The target was a GINS subunit domain-containing protein from Thermoprotei, possibly represented here by a single domain. Its site was a largely helical surface, with leucines and isoleucines bordered by charged side chains. The binder was a 63-residue minibinder.

Target sequence: MPILTSAANLLAKLCLNLLKREYEEDYVRVIVLEDIGKIFVPEGVAELTRGTEYSLPRWIAQELVDKGVVELKEGEIGLERLAKIAYNEESTMRKPVFVKLYPYFYHLIIDEVRKLYERLEAEKTPLILSDVQKYENYISTIGKIRVRKLINLLLVEPPEDMFTKLSEEEKILYIMLKNILAYWLKSLRIEKG

Starting design: MTTEEGLEYVAEALESGELSEETQEKVGAAYLKMIHAATRGDDEEYERLAARAVEIVDEARAS

Predicted complex (target, then binder):
Amino acid sequence: MPILTSAANLLAKLCLNLLKREYEEDYVRVIVLEDIGKIFVPEGVAELTRGTEYSLPRWIAQELVDKGVVELKEGEIGLERLAKIAYNEESTMRKPVFVKLYPYFYHLIIDEVRKLYERLEAEKTPLILSDVQKYENYISTIGKIRVRKLINLLLVEPPEDMFTKLSEEEKILYIMLKNILAYWLKSLRIEKG
Amino acid sequence: MTTEEGLEYVAEALESGELSEETQEKVGAAYLKMIHAATRGDDEEYERLAARAVEIVDEARAS
């Protein structure tokens, strides 16, 4: 029996899938650890020489990181940084104050957890499981607090700089919710358009 | 057709289950760009992209 999907859920799915593509295509800086010769990139051919820096699409950079031939120069989010974010969000949970997140914050953490699960399967180390649980707990805590803050802003003008502090995933959520609420209020004559 | 009417039309088409995955992705791409326009307060681009989403649906239904 086929199941009909609501337009809102389908649009959310489509937007998040497309955002994942944007995340994977986003350029990141790497430091080359080993001479690996020429590789294909969207611009053509890049020659990766030990000790040099390159900007590569994330999907290529991550594959090379997994092989141990490059390392990311910036942009990794460790547990200490997550703890600081969670603390700041908790301390401001009742205010329209947001820590500035990386643009693809949730995708970055999902990838860190995926990598840890792969290591856990290979090494079966209890410390890796503990790290996975910490990442999962931090993303849940941070995400729920920020969702609560965004919901509380649906009926008022948001802070002028709010969107500069949201991740791309959070922008999708906020705009979709605001549009649904606006339609409901207008349809029931609670607000005039 | 107003922007609101156009978006209702697109929503109905998506809910019908008749649109191909390719068409759904094109509509989704337009919608994601509408979100970006909204975050910038760019009403003209928002309306243009809504009209584009309607065109994508119309083209798919015509084939």
């Amino acid at each position: 029996m086929p199941i009909l999907t609501s337009a809102a859920n389908l649009l959310a799915k489509l937007c998040l899938n497309l955002l994942k593509r944007e995340y994977e295509e986003d350029y990141v800086r790497v430091i080359v650890l080993e001479d690996i010769g020429k590789i294909f990139v969207p611009e053509g051919v890049a020659e990766l020489t030990r000790g040099t820096e390159y900007s590569l699409p994330r999907w290529i950079a991550q594959e090379l990181v997994d092989k141990g031939v490059v390392e990311l120069k910036e942009g990794e989010i460790g547990l200490e940084r997550l703890a600081k974010i969670a603390y700041n969000e908790e301390s401001t949970m009742r205010k329209p104050v947001f820590v500035k997140l990386y643009p693809y914050f949730y995708h970055l953490i999902i990838d860190e957890v995926r990598k840890l699960y792969e290591r856990l399967e290979a090494e079966k180390t209890p410390l890796i499981l503990s790290d996975v649980q910490k990442y999962e707990n931090y993303i849940s805590t941070i995400g729920k607090i920020r969702v609560r803050k965004l919901i509380n802003l649906l009926l008022v003008e948001p802070p002028e700089d709010m969107f500069t502090k949201l991740s791309e995933e959070e922008k999708i959520l906020y705009i979709m919710l605001k549009n649904i609420l606006a339609y409901w209020l207008k349809s029931l004559r609670i607000e005039k358009g | 057709m107003t922007t609101e009417e156009g978006l209702e039309y697109v929503a109905e088409a998506l809910e019908s289950g008749e649109l191909s995955e390719e068409t759904q992705e094109k509509v989704g791409a337009a919608y994601l760009k509408m979100i970006h326009a909204a975050t910038r307060g760019d009403d003209e681009e928002y309306e243009r992209l809504a009209a584009r989403a309607v065109e994508i649906v119309d083209e798919a239904r015509a084939s």

All structures and binding changes were computational predictions, not laboratory measurements. Each round applied paired mutations to the running best, initially the starting design.

Round 1 changed binder threonine 3 to valine and glutamate 44 to alanine, neither of which had steady target contact. The variant was predicted to bind about as well as the running best. The new side chains also stayed clear of the target, which probably explained the indifference, and the starting design was retained.

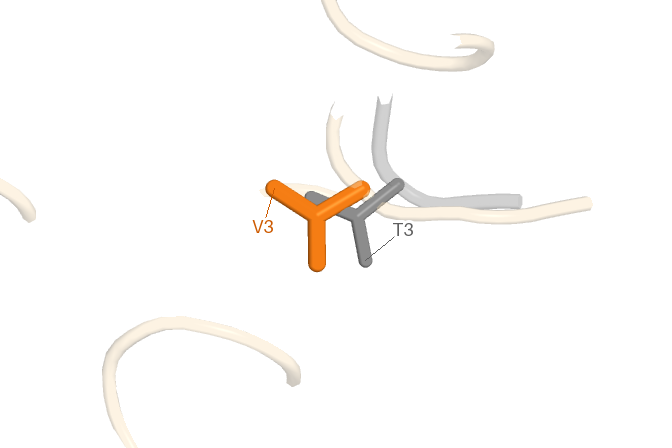
Threonine 3 to valine, with no target residue near enough to draw; close-ups show old side chains in gray, new ones in orange and target residues in blue. Only one of the repeated predictions is pictured each time, with dashes for its possible hydrogen bonds; the text follows the consensus of the predictions, so the two can differ.

Round 2 changed binder alanine 11 to glycine and leucine 32 to histidine. Ala11 had grazed target Ala7, while Leu32 lay against target Cys15 and Ile172. Predicted binding was impaired, and the pair was dropped. His32 met target Leu18 and Ile172 and hydrogen-bonded to Glu22, but binder Gln24 and Glu25 lost their contacts. A polar ring may have suited this hydrophobic patch poorly, and glycine may have loosened the first helix.

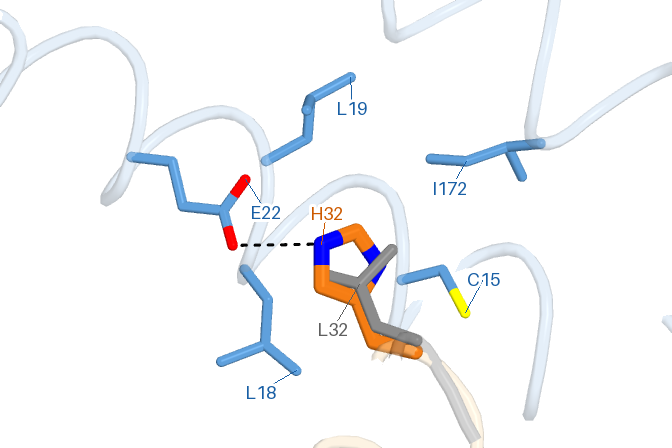
Leucine 32 to histidine, with target Cys15, Leu18, Leu19, Glu22 and Ile172.

Round 3 changed binder glutamine 24 to glutamate and glutamate 25 to arginine. Gln24 had rested on target Leu14, and Glu25 had formed a salt bridge with target Arg21. Modelled binding trailed that of the running best, which stood. The variant could not be placed reliably, but arginine facing arginine, or a new charge beside leucine, was a plausible cause.

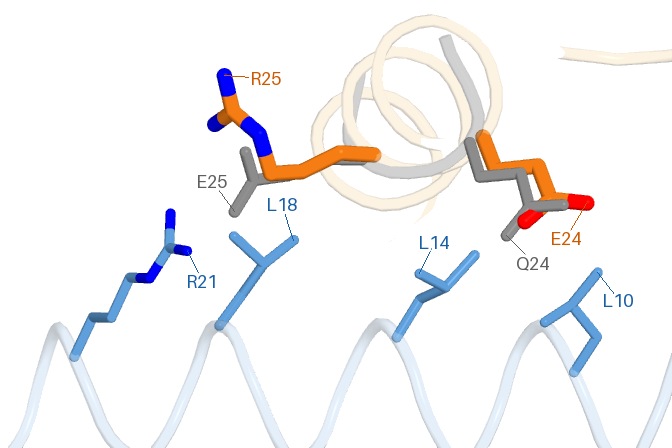
Glutamine 24 to glutamate and glutamate 25 to arginine, with target Leu10, Leu14, Leu18 and Arg21.

Round 4 changed binder alanine 11, at the edge of target Ala7, to serine, and isoleucine 35, seated against target Ile172 and Ile175, to aspartate. The variant was predicted to bind far worse and was discarded. No dependable binding arrangement emerged. Burying a carboxylate between isoleucines would be costly, making Asp35 the likelier cause, although it was not tested alone.

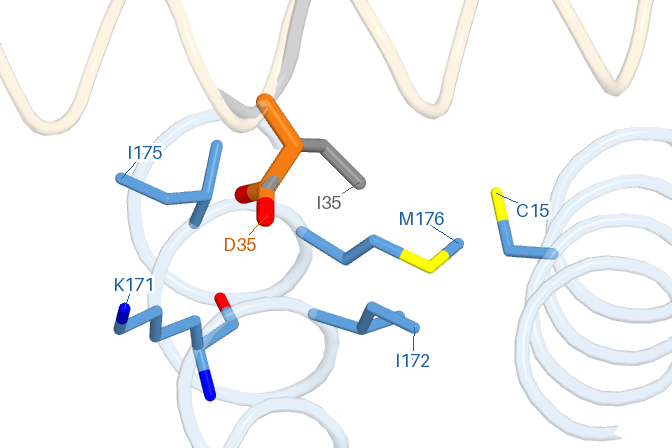
Isoleucine 35 to aspartate, laid onto the earlier design's pose, with target Cys15, Lys171, Ile172, Ile175 and Met176.

Round 5 changed binder leucine 7 to lysine and glutamate 44 to alanine. Neither original residue had engaged the target consistently. Predicted binding was greatly improved, and the variant became the running best. Neither new residue made steady contact, but binder Leu32 gained target Leu18. Binder Glu4 lost its salt bridge to target Lys186, and binder Tyr31 left target Cys15 and Met176. These shifts did not readily explain the gain. The neutral showing of Ala44 in round 1 pointed tentatively to Lys7.

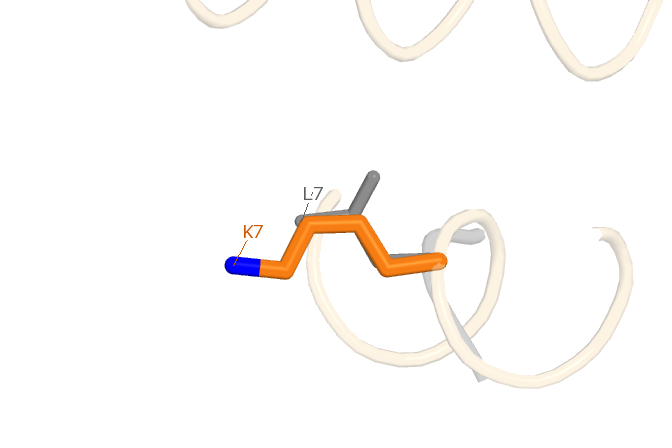
Leucine 7 to lysine, with no target residue near enough to draw.

Round 6 changed binder threonine 3, still away from the target, to valine, and histidine 36, which brushed target Glu22 and Glu168, to arginine. Computed binding far surpassed that of the running best, and both mutations were carried forward. Arg36 formed salt bridges with both glutamates, binder Leu32 gained target Leu19, and Val3 made no steady contact. Arginine's reach and positive charge probably supplied the gain by matching this acidic patch, though the mutation was not isolated.

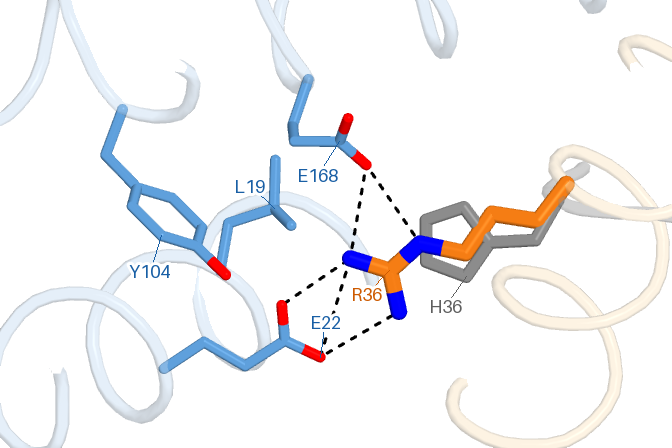
Histidine 36 to arginine, with target Leu19, Glu22, Tyr104 and Glu168.

Round 7 changed binder glutamate 15 to serine and glycine 28 to serine. Glu15 had lain against target Ser6 and Ala7, hydrogen-bonding to the Ala7 backbone, while Gly28 skimmed target Leu14, Cys15 and Leu18. The variant was predicted to bind far worse and was set aside. Ser15 instead contacted target Ile3 and bonded to its backbone, while Ser28 met target Leu14 and binder Gln24 lost that partner. Serine may have been too short at position 15 and too bulky at position 28.

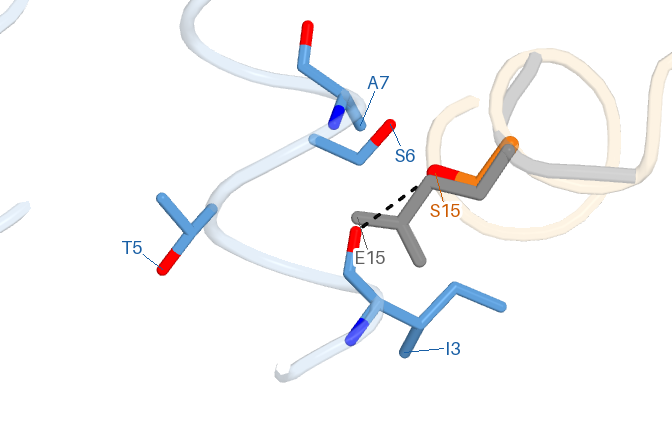
Glutamate 15 to serine, with target Ile3, Thr5, Ser6 and Ala7.

Round 8 changed binder tyrosine 31 to valine and alanine 38 to phenylalanine. These residues had contacted target Leu11 and Ile175, respectively. Modelled binding was severely impaired, leaving the running best in place. Val31 touched target Leu11 and Cys15, and Phe38 kept Ile175, but binder Leu32 lost target Leu18. Shrinking one side chain while enlarging the other may have disturbed the seating of the second helix.

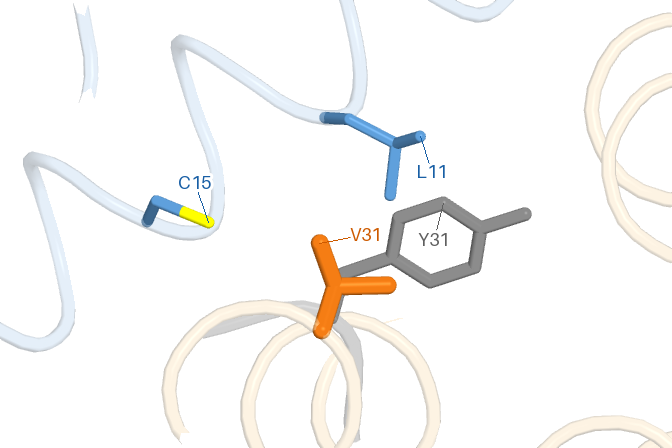
Tyrosine 31 to valine, with target Leu11 and Cys15.

Round 9 changed binder glutamate 15, the backbone partner of target Ala7, to glutamine, and alanine 29, marginally touching target Leu18, to phenylalanine. Predicted binding fell behind that of the running best, and neither mutation was kept. Gln15 stayed against target Ser6 and Ala7 without the hydrogen bond, while Phe29 took up target Leu18 and binder Leu32 lost it. The carboxylate may have been the better hydrogen-bond acceptor, and the ring may have displaced a useful contact.

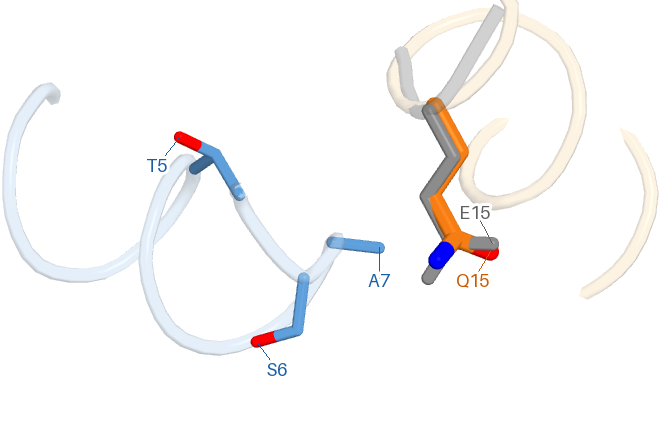
Glutamate 15 to glutamine, with target Thr5, Ser6 and Ala7.

Round 10 returned binder lysine 7 to leucine and changed tyrosine 31 to phenylalanine. In the running best, Lys7 just reached target Asn179, and Tyr31 lay on target Leu11. The variant was predicted to bind worse and was not adopted. Leu7 had no steady contact, Phe31 added target Cys15 and Met176, and binder Glu4 again paired with target Lys186. Contacts shed in round 5 thus returned without benefit, consistent with a role for Lys7, although loss of the tyrosine hydroxyl could also have mattered.

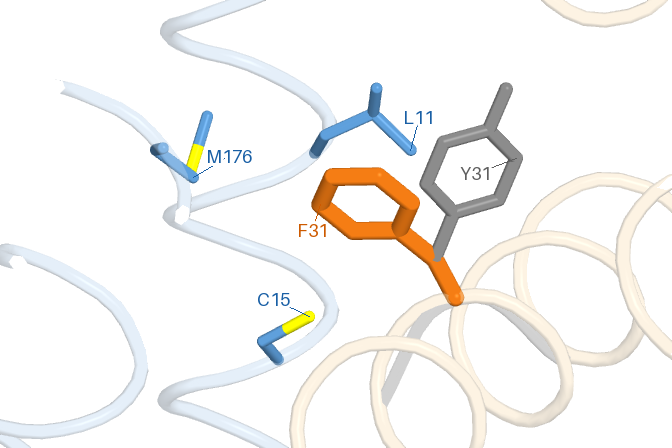
Tyrosine 31 to phenylalanine, with target Leu11, Cys15 and Met176.

Round 11 changed binder alanine 11 to tryptophan and tyrosine 46 to lysine. They had made only light contact, with target Ala7 and Asn179 respectively. Computed binding was impaired, so the running best remained. Trp11 leaned on target Ala7 and Ala8, Lys46 had no steady partner, and binder Glu15 lost target Ser6. The large indole may have nudged the first helix out of position.

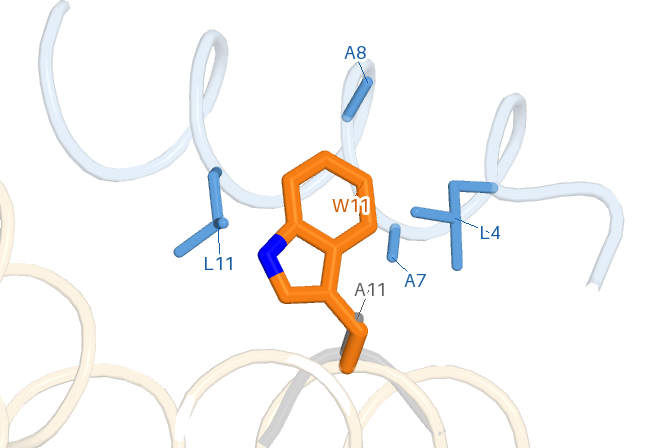
Alanine 11 to tryptophan, with target Leu4, Ala7, Ala8 and Leu11.

Round 12 changed binder alanine 11 to valine and valine 27 to phenylalanine. The original residues had grazed target Ala7 and Leu11, respectively. Predicted binding trailed that of the running best by a wide margin, and the pair was dropped. Val11 remained marginal, while Phe27 pressed more fully against target Leu11. The contacts did not account for the loss, though crowding or valine's low helix propensity may have contributed.

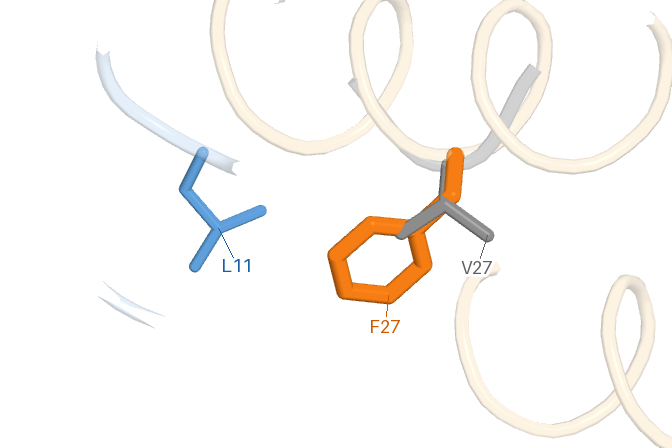
Valine 27 to phenylalanine, with target Leu11.

Round 13 changed binder alanine 29, beside target Leu18, to lysine, and arginine 36, which bridged target Glu22 and Glu168, to glutamine. The variant was predicted to bind far worse and was discarded. Lys29 only brushed target Leu18, and Gln36 offered just a hydrogen bond to target Glu22. Binder Leu32 lost target Leu19, and binder Ala38 lost target Ile175. Together with round 6, this suggested that the charge at position 36 helped seat the surrounding helix.

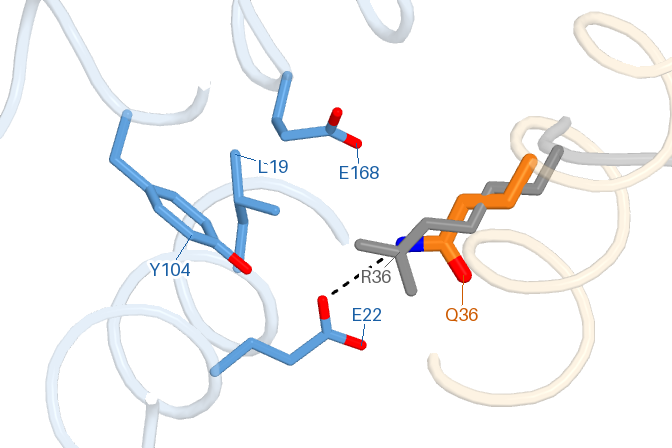
Arginine 36 to glutamine, with target Leu19, Glu22, Tyr104 and Glu168.

Round 14 changed binder alanine 29 to tryptophan and leucine 32 to valine. Ala29 had skimmed target Leu18, while Leu32 nestled among target Cys15, Leu18, Leu19 and Ile172. Modelled binding was impaired, and the running best stood. Trp29 covered target Leu18 and Glu22, and binder Glu25 also gained Leu18, but Val32 reached only target Cys15 and Leu18. Added contact at the rim apparently could not replace leucine's deeper fit.

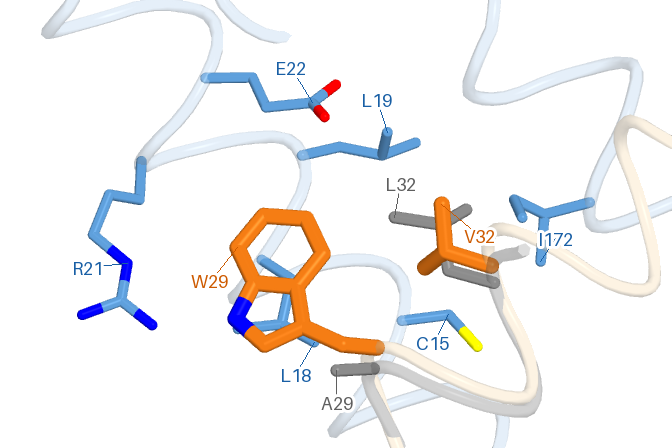
Leucine 32 to valine and alanine 29 to tryptophan, with target Cys15, Leu18, Leu19, Arg21, Glu22 and Ile172.

Round 15 changed binder leucine 32, in that same hydrophobic patch, to lysine, and threonine 39, which contacted target Phe163, Lys171 and Ile175, to serine. Predicted binding fell far below that of the running best, and the pair was dropped. The variant's placement was uncertain. A charge among the target's leucines was probably unfavorable, and serine lacked threonine's methyl group for nonpolar contact.

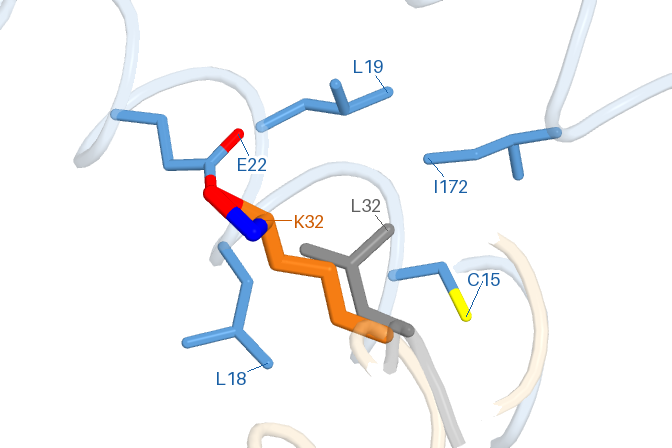
Leucine 32 to lysine, with target Cys15, Leu18, Leu19, Glu22 and Ile172.

The best design overall came from round 6 and carried Val3, Lys7, Arg36 and Ala44. It was predicted to bind far better than the starting design, with a confidently modelled interface.

Final design: MTVEEGKEYVAEALESGELSEETQEKVGAAYLKMIRAATRGDDAEYERLAARAVEIVDEARAS

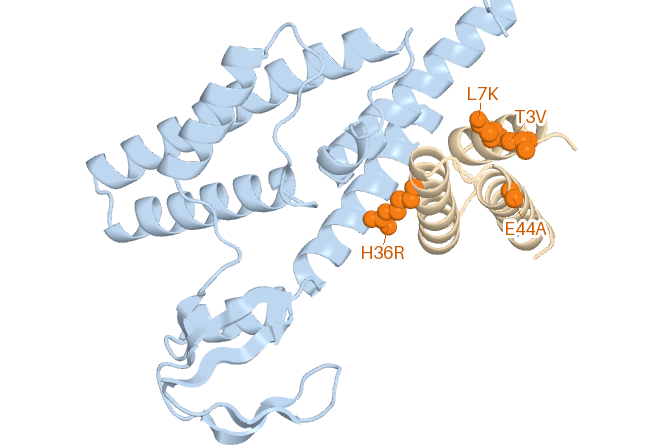
The final complex, with the target in pale blue, the binder in pale orange and side chains differing from the start as orange spheres.

Although paired mutations left individual contributions uncertain, the predictions favored a hydrophobic face on the binder's second helix. Binder Leu32 fitted among target Cys15, Leu18, Leu19 and Ile172, binder Ile35 against target Lys171, Ile172 and Ile175, and binder Tyr31 against target Leu11. Binder Ala38 and Thr39 extended this face over target Ile175, while binder Leu14 and Gln24 covered the target's Ala7-to-Leu14 stretch.

Around that face, the predictions favored a long, positive side chain at binder position 36 for target Glu22 and Glu168, and glutamates at binder positions 25 and 15 for target Arg21 and the Ala7 backbone. Lysine appeared preferable to leucine at binder position 7, for unclear reasons. They disfavored variants with polar or charged residues at binder positions 32 and 35, a shorter side chain at 32, a reversed charge at 25, or added bulk at 11, 27, 28, 29 and 38, even where that bulk made new contacts.